# Tuning an antibody Fv against a PRD domain-containing protein

The target is a PRD domain-containing protein from Bacilli, and the sequence used may be just one domain of it. Its site is mostly helical, with many glutamates set among hydrophobic side chains. All structures and binding outcomes here are computed, not measured.

Target sequence: MNEKVYIEAKECTMEIYEEFRNEQNFTVKQSVAATFEESIFPMKKDKVEYTSVFLNLALICLKHGFMPNYILNRIEKIKKQPLKNLSSAEISQYNEDLTEIDNLLSQGDFEIDKDDIYLLRVNMLLGE

Starting Fv: VH: EVQLVQSGAEVKKPGASVKVSCKASGYTFLDYPIHWVRQAPGQGLEWMGRINPLFDYTNYAQKFQGRVTMTRDTSISTAYMELSRLRSDDTAVYYCARGEGDYWGQGTLVTVSS VL: QSVLTQPPSVSEAPRQRVTISCSGSSSNDRIRYVHWYQQLPGKAPKLLIYYDDSRAAGVSDRFSGSKSGTSASLAISGLQSEDEADYYCAAAYRFRPIYVFGGGTKLTVL

The two are predicted to dock like this:
């Protein structure tokens, strides 16, 4: 078993996001939506992978002053059912990510994006 | 209902390029990636790459990096695979497949000979 | 260099059960989900099993998939002459939609 699943999923999520931002010239919202679409497709059976994707997309959103309602609802579910059986390196990074999310949420310097990820996807198809 | 219909067989000389098309119908084209898989005569299946048609986002097998280009035209629900600098060992049947491979095209024979 | 190893051939008598293995290389920690395909002579491949153990629509319950660690298995029970085919496993890499096929297994029903 790969004992670095959480960390590698985080790294891959950021690589995909940066590719959309820098090479495709997508906006932040477009890049979050595209990264979600590319990441969610293969994750159906691996809770550690999709947790890493959701937490890191949430961090990107919060650092840019917004939070899609779908991601926020998923973060609340993740917090109620914490990951188990992580390696010590994984649990350290996982807890740091959760703590940073909690801090950013409590600061309140963001707007809830009432559009869910699906509507962001549709807006990308229509060119805005 | 769901169909993937590929372009016809091709004969090419070494050094040329080939572009195979895969027209999708019976489903929402943007909702599924398209994979390209080839099979040389008497050989096994070989994954070449895929495209997510929603974002025009591609991933290629390392063996084909630099020689393969996968594109799509969303207005006609069609995916394309172009392989350049052909050589005789590129002779194969080329397939497109949707998603996890629940639907496959009929295959396109590409023959590379002098 | 990720390689999925399958036996080149397997054979078994009608009505019996056969298992086809698919195993990754020794450092294959990036393999995530295994799919299985049947290829009849002259035909395109047909999906049997996806995501390790989910049966594709219209596929007989005589076919089942399982995975443990880096090793996966396709089991076919109640063998019939129509099951003579080549069988391929494929796996997606973890975190990227990069795929690799096994070398294939020729099943003979004797």
């Amino acid at each position: 078993m790969n004992e670095k699943v959480y960390i590698e999923a985080k790294e891959c999520t950021m690589e995909i996001y940066e590719e959309f931002r820098n090479e495709q010239n997508f906006t932040v919202k477009q890049s979050v939506a595209a990264t979600f679409e590319e990441s969610i497709f293969p994750m159906k059976k691996d809770k550690v992978e999709y947790t890493s994707v959701f937490l890191n997309l949430a961090l990107i959103c919060l650092k840019h002053g917004f939070m899609p309602n779908y991601i926020l609802n998923r973060i609340e579910k993740i917090k109620k059912q914490p990951l188990k059986n992580l390696s010590s390196a994984e649990i350290s990074q996982y807890n740091e990510d959760l703590t940073e999310i909690d801090n950013l949420l409590s600061q309140g310097d963001f707007e809830i994006d009432k559009d869910d990820i699906y509507l962001l996807r549709v807006n990308m198809l229509l060119g805005e | 209902e769901v169909q993937l219909v590929q372009s016809g067989a091709e004969v090419k000389k070494p050094g040329a390029s080939v572009k195979v098309s895969c027209k999708a119908s019976g489903y929402t084209f943007l909702d599924y990636p398209i994979h390209w898989v080839r099979q040389a005569p008497g050989q096994g299946l070989e994954w070449m790459g895929r495209i997510n048609p929603l974002f025009d986002y591609t991933n290629y097998a390392q063996k084909f990096q630099g020689r393969v280009t996968m594109t799509r035209d969303t207005s006609i629900s069609t995916a394309y695979m172009e392989l350049s600098r052909l050589r005789s060992d590129d002779t194969a049947v080329y397939y497109c497949a949707r998603g996890e491979g629940d639907y496959w095209g009929q295959g396109t024979l590409v023959t590379v000979s002098s | 260099q990720s390689v999925l190893t399958q036996p080149p051939s397997v054979s078994e008598a009608p009505r019996q059960r056969v298992t086809i293995s698919c195993s990754g290389s020794s450092s294959n920690d990036r393999i995530r989900y295994v799919h299985w395909y049947q290829q009849l002579p002259g035909k395109a491949p047909k999906l049997l099993i996806y995501y390790d153990d989910s049966r594709a629509a219209g596929v007989s319950d005589r076919f089942s998939g399982s995975k443990s660690g880096t090793s996966a298995s396709l089991a076919i029970s109640g063998l019939q002459s129509e099951d003579e085919a080549d069988y391929y496993c494929a796996a997606a890499y973890r975190f990227r939609p990069i795929y690799v096929f096994g070398g294939g297994t020729k099943l003979t029903v004797l």

Numbering runs sequentially along each chain, not by an antibody scheme. Initially, the heavy chain faces the target around F20, E38 and R121, while the light chain reaches from V5 and E15 across to K45 and E49.

## Heavy-chain F to G at position 55; light-chain S to D at 54 and P to K at 97

Heavy-chain F55, in CDR-H2, rests against the target's F26, A34, E37 and M124. Light-chain S54 only grazes target K45, and P97 brushes target E38. This mutant is predicted to bind far worse, and it finds no reliable pose. Glycine would leave a largely hydrophobic patch uncovered, a plausible cause, though the three swaps cannot be separated.

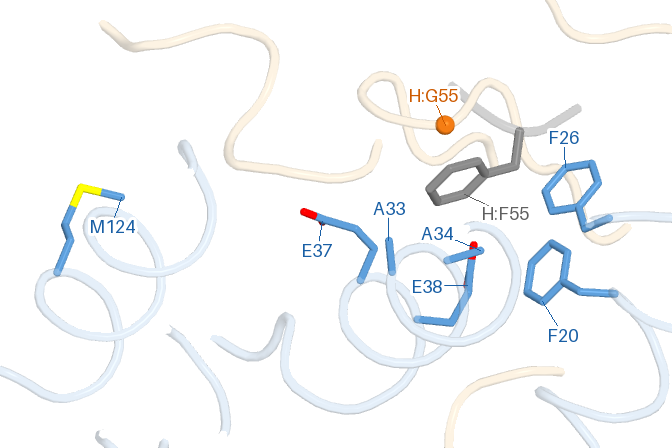
Heavy-chain F to G at position 55, with the old side chain gray, the new residue orange and target residues, including F26, A34, E37 and M124, blue. Throughout, dashed lines are the polar contacts of just the one model drawn; the text follows the consensus of the predictions, so the two can differ.

## Light-chain R to N at position 96

In CDR-L3, R96 forms salt bridges with the target's E15 and E19. The swap is predicted to impair binding, and the docking becomes uncertain. Asparagine is short and neutral, so this version of the loop probably loses its hold on those carboxylates with nothing to compensate.

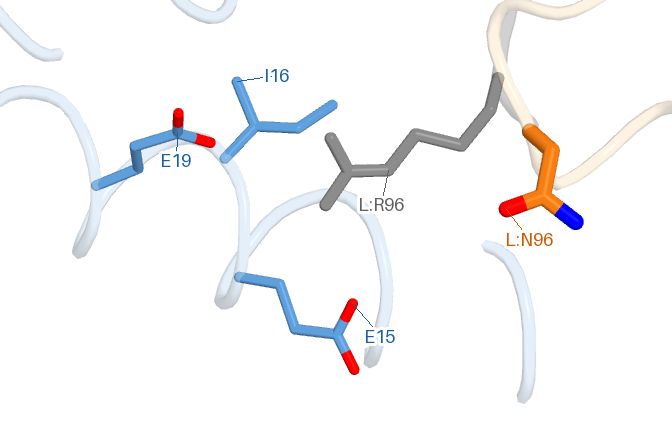
Light-chain R to N at position 96, overlaid on the earlier pose beside target E15, I16 and E19.

## Heavy-chain F to L at position 55 and D to N at 56

F55 covers the target's patch around A34 and M124, while its neighbor D56 makes no lasting contact. Together the swaps are predicted to improve binding, and this mutant becomes the current lead. L55 keeps target A34 and M124 and trades F26 and E37 for F20 and E38; N56 remains unengaged. Leucine may fit more comfortably, or shedding a negative charge may help near this acidic surface.

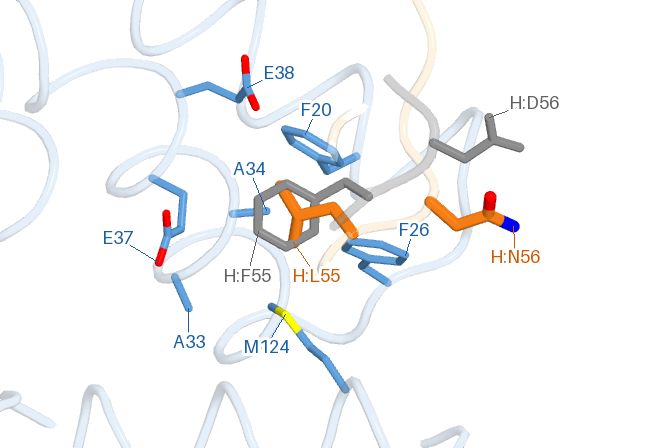
Heavy-chain F to L at position 55 and D to N at 56, with target F20, F26, A34, E38 and M124.

## Light-chain P to R at position 97

P97 makes only glancing contact with target E38. With arginine there, the Fv is predicted to bind better, and the swap is carried forward. R97 lies against target I16, and the pose shifts: light-chain R94 gains a salt bridge to target E15, while light-chain Y33 loses a hydrogen bond to the backbone of target P42. Arginine's greasy stem and positive tip seem suited to an isoleucine surrounded by glutamates, though removing proline may also reshape the loop.

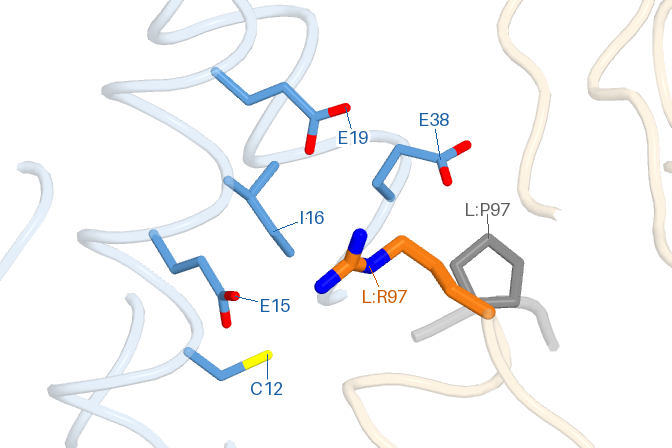
Light-chain P to R at position 97, near target E15, I16, E19 and E38.

## Heavy-chain L to D at position 55; light-chain Y to T at 51

Heavy-chain L55 now nestles among the target's F20, A34, E37, E38 and M124, and light-chain Y51, in CDR-L2, touches target M43. The pair is predicted to impair binding severely. D55 retains only F20 and brings its charge close to E38, while T51 moves to target K44. Lost hydrophobic contact and repulsion are likely culprits, although losing the tyrosine may contribute.

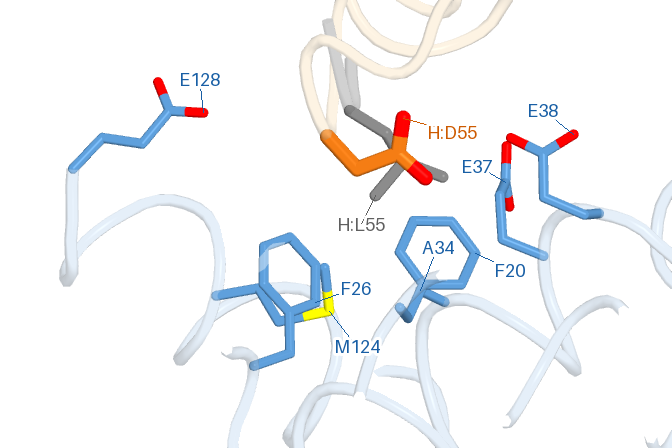
Heavy-chain L to D at position 55, among target F20, A34, E37, E38 and M124.

## Heavy-chain L to Y at position 30

L30, in CDR-H1, leans on target L125. Predicted binding is essentially unchanged, so the current lead stands. Tyrosine makes the same contact, suggesting that the ring offers nothing beyond what leucine supplies.

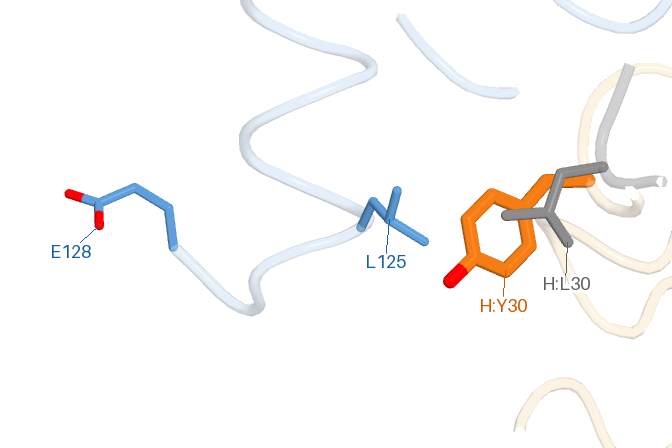
Heavy-chain L to Y at position 30, beside target L125 and E128.

## Light-chain N to D at position 28, R to S at 94 and R to G at 96

N28, in CDR-L1, has no stable partner. R94 touches target C12 and pairs with E15, and R96 by now hydrogen-bonds to the backbone of target S39. This mutant is predicted to bind better and takes over as the current lead.

D28 and G96 make no persistent contacts, and S94 just skims target C12 and I16. The pose shifts again, bringing light-chain R97 against target E38 and heavy-chain Y57 against target Q24. Perhaps smaller neighbors let R97 settle in. That could explain why R96 is dispensable now but was needed before R97 arrived, though no single swap can take the credit.

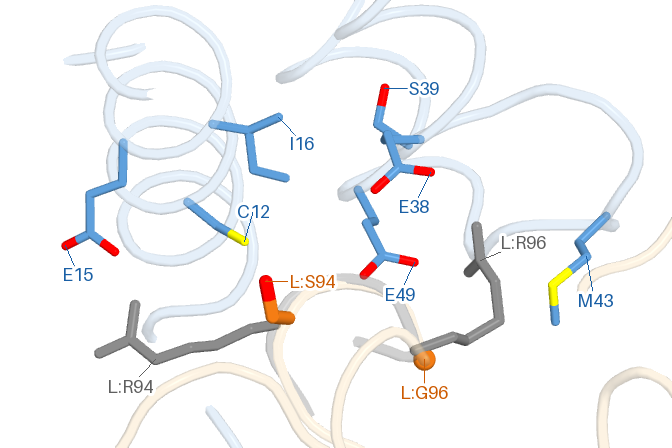
Light-chain R to S at position 94 and R to G at 96, with target C12, E15, I16 and S39.

## Light-chain D to R at position 29, I to V at 31 and R to K at 97

D29 grazes target E8, and I31 contacts the target's V5, E8 and A9. R97 lies along target I16 and E38, forming salt bridges with E19 and E38. The combination is predicted to impair binding and is dropped. R29 still only grazes E8, V31 loses V5 and a backbone hydrogen bond to E8, and K97 keeps the packing without the salt bridges. Lysine may lack the reach of arginine's broad tip, but the smaller valine could also be responsible.

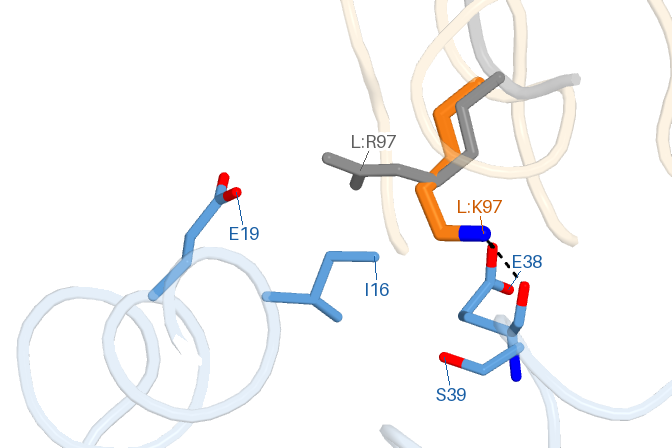
Light-chain R to K at position 97, with target I16, E19, E38 and S39.

## Heavy-chain D to G at position 31; light-chain D to A at 29

Heavy-chain D31 sits against target F41 in this pose, and light-chain D29 brushes target E8. The mutant is predicted to bind worse. G31 leaves F41 and scarcely reaches the target's R121 and L125, while A29 behaves much like the aspartate. The heavy-chain swap is the likelier cause, since it removes a real contact and may loosen CDR-H1.

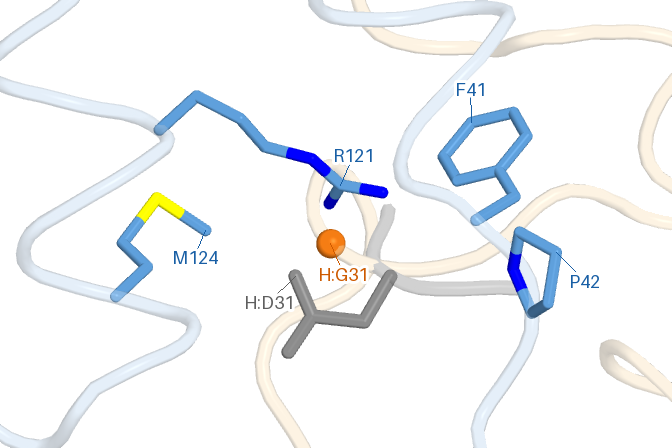
Heavy-chain D to G at position 31, near target F41, P42, R121 and M124.

## Heavy-chain Y to W at position 57

Y57 hydrogen-bonds to target E19 and lies across E19, F20 and Q24. The prediction for tryptophan is about level with the current lead, which is kept. W57 covers the same residues without the hydrogen bond, so aromatic coverage probably matters more than the hydroxyl.

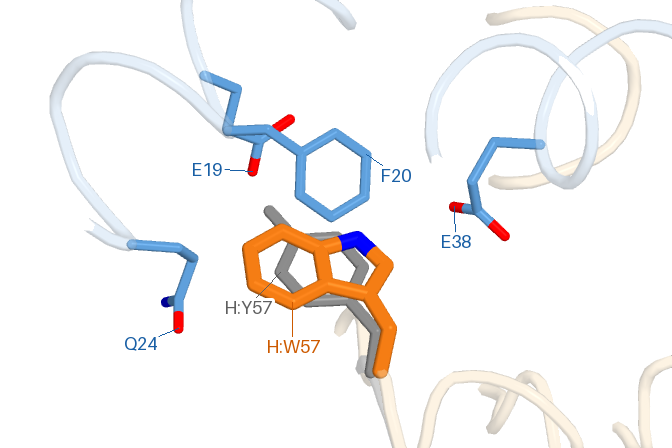
Heavy-chain Y to W at position 57, against target E19, F20 and Q24.

## Light-chain D to S at position 29

D29 has only its marginal contact with target E8. Serine leaves predicted binding much the same and is not adopted. It too merely skirts E8, as expected of a peripheral position.

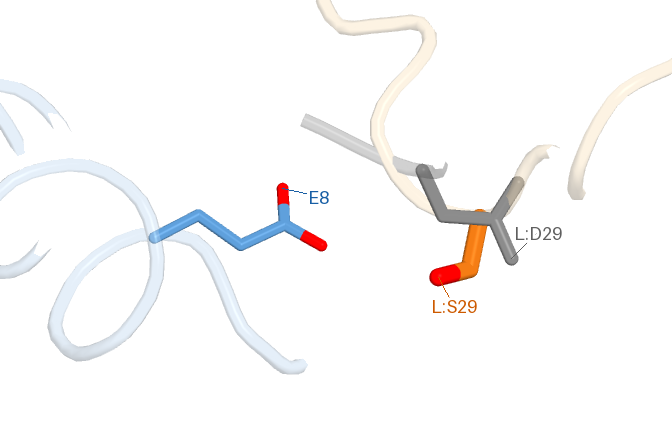
Light-chain D to S at position 29, next to target E8.

## Heavy-chain N to W at position 52

N52, in CDR-H2, makes a hydrogen bond with target E38. This swap is predicted to impair binding greatly, and no dependable pose emerges. The likeliest explanation is bulk, with an indole too large for the space beside the target's E37 and E38.

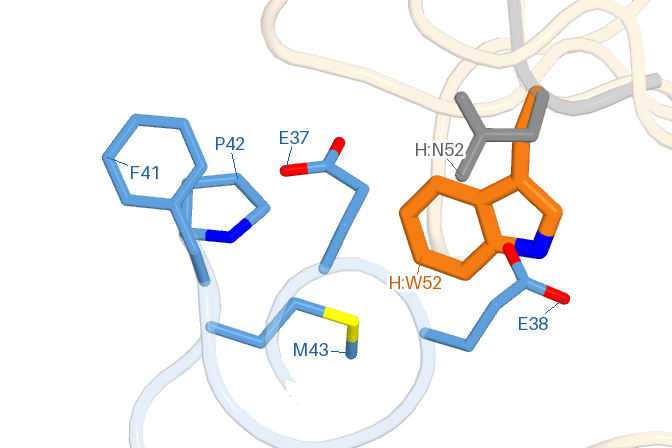
Heavy-chain N to W at position 52, overlaid on the earlier pose near target E37, E38 and F41.

## Light-chain S to L at position 94 and R to H at 97

S94 lightly touches the target's C12 and I16, while R97 bridges target E19 and E38. The mutant is predicted to bind much worse, despite gaining contacts. L94 meets target A9, C12 and E49, and H97 keeps the packing and hydrogen-bonds to E38, but the salt bridges are gone. Mostly neutral histidine is probably a poor substitute among these carboxylates, although leucine may also disturb the loop.

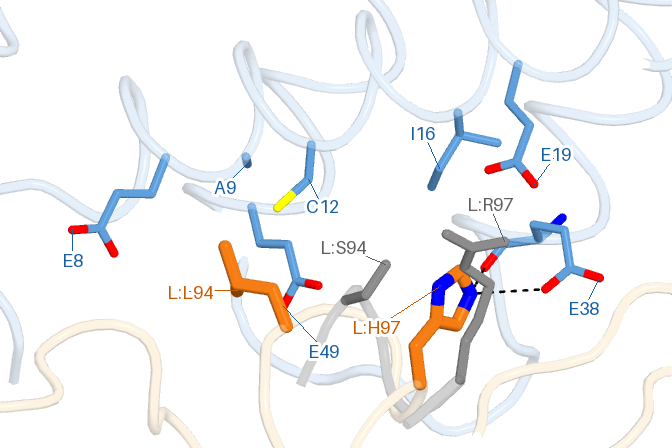
Light-chain S to L at position 94 and R to H at 97, with target A9, C12, I16, E19, E38 and E49.

## Heavy-chain N to E at position 52 and L to Y at 54

N52 hydrogen-bonds to target E38, and L54 touches the target's E37, R121 and L125. These swaps are predicted to improve binding, making this mutant the current lead. Y54 lies against E37 and R121, while E52 gives up the hydrogen bond and sits near the like-charged E37. Light-chain R97 also loses its salt bridge to E38. The contacts do not readily explain the gain; a tyrosine ring against R121 might outweigh the repulsion, but neither swap is tested alone.

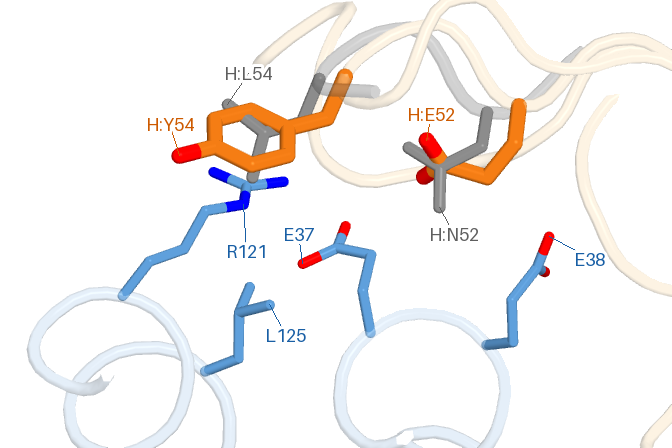
Heavy-chain N to E at position 52 and L to Y at 54, with target E37, E38, R121 and L125.

## Heavy-chain D to S at position 31 and R to I at 50

D31 now pairs with target R121 and touches L125, and R50, in CDR-H2, forms a salt bridge with target E38. Replacing both is predicted to impair binding sharply, and the Fv no longer docks convincingly. Neither new side chain is charged, so the lost ion pairs are the probable reason, in unknown proportion.

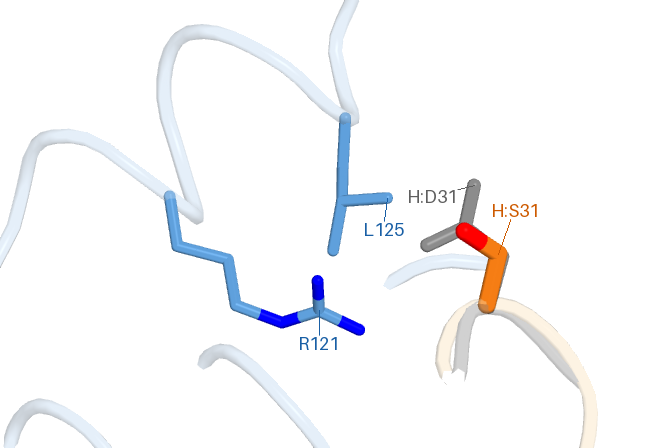
Heavy-chain D to S at position 31 and R to I at 50, overlaid on the earlier pose beside target R121 and L125.

## The final design

The best design overall is the mutant that introduced heavy-chain E52 and Y54. It also carries heavy-chain L55 and N56 and light-chain D28, S94, G96 and R97. It is predicted to bind far better than the starting Fv, with a confidently modelled interface.

Final Fv: VH: EVQLVQSGAEVKKPGASVKVSCKASGYTFLDYPIHWVRQAPGQGLEWMGRIEPYLNYTNYAQKFQGRVTMTRDTSISTAYMELSRLRSDDTAVYYCARGEGDYWGQGTLVTVSS VL: QSVLTQPPSVSEAPRQRVTISCSGSSSDDRIRYVHWYQQLPGKAPKLLIYYDDSRAAGVSDRFSGSKSGTSASLAISGLQSEDEADYYCAAAYSFGRIYVFGGGTKLTVL

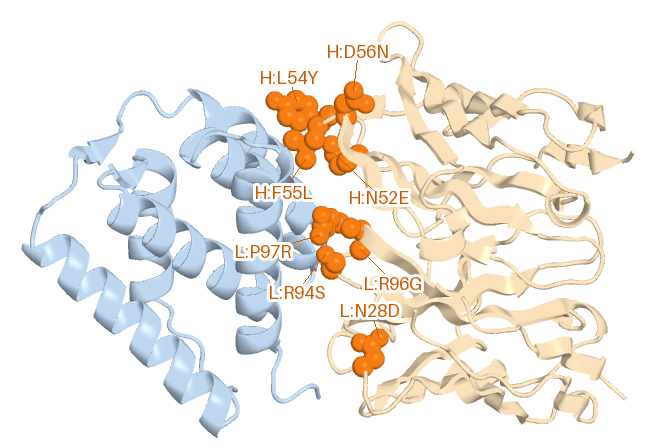
The final complex, with the target pale blue, the binder pale orange and side chains that differ from the start as orange spheres.

## What this target wants

The predictions favor hydrophobic contact framed by complementary charges. On the heavy chain, that means leucine at 55 against target F20 and A34, and an aromatic at 57 over target E19 and F20. They also favor keeping D31 opposite target R121 and R50 opposite target E38, with Y54 and E52 supported only as a pair.

On the light chain, the clearest preference is arginine at 97, beside target I16 and E19, accompanied by small residues at 94 and 96. F95, spanning target A9 to V53, and R32, paired with target E8 and E49, also carry the modelled interface, though neither is tested by a swap.

Light-chain 29 and heavy-chain 30 appear to offer little to gain. The predictions argue against tryptophan at heavy-chain 52 and, from combined swaps only, against glycine or aspartate at heavy-chain 55, glycine at heavy-chain 31, and lysine or histidine at light-chain 97.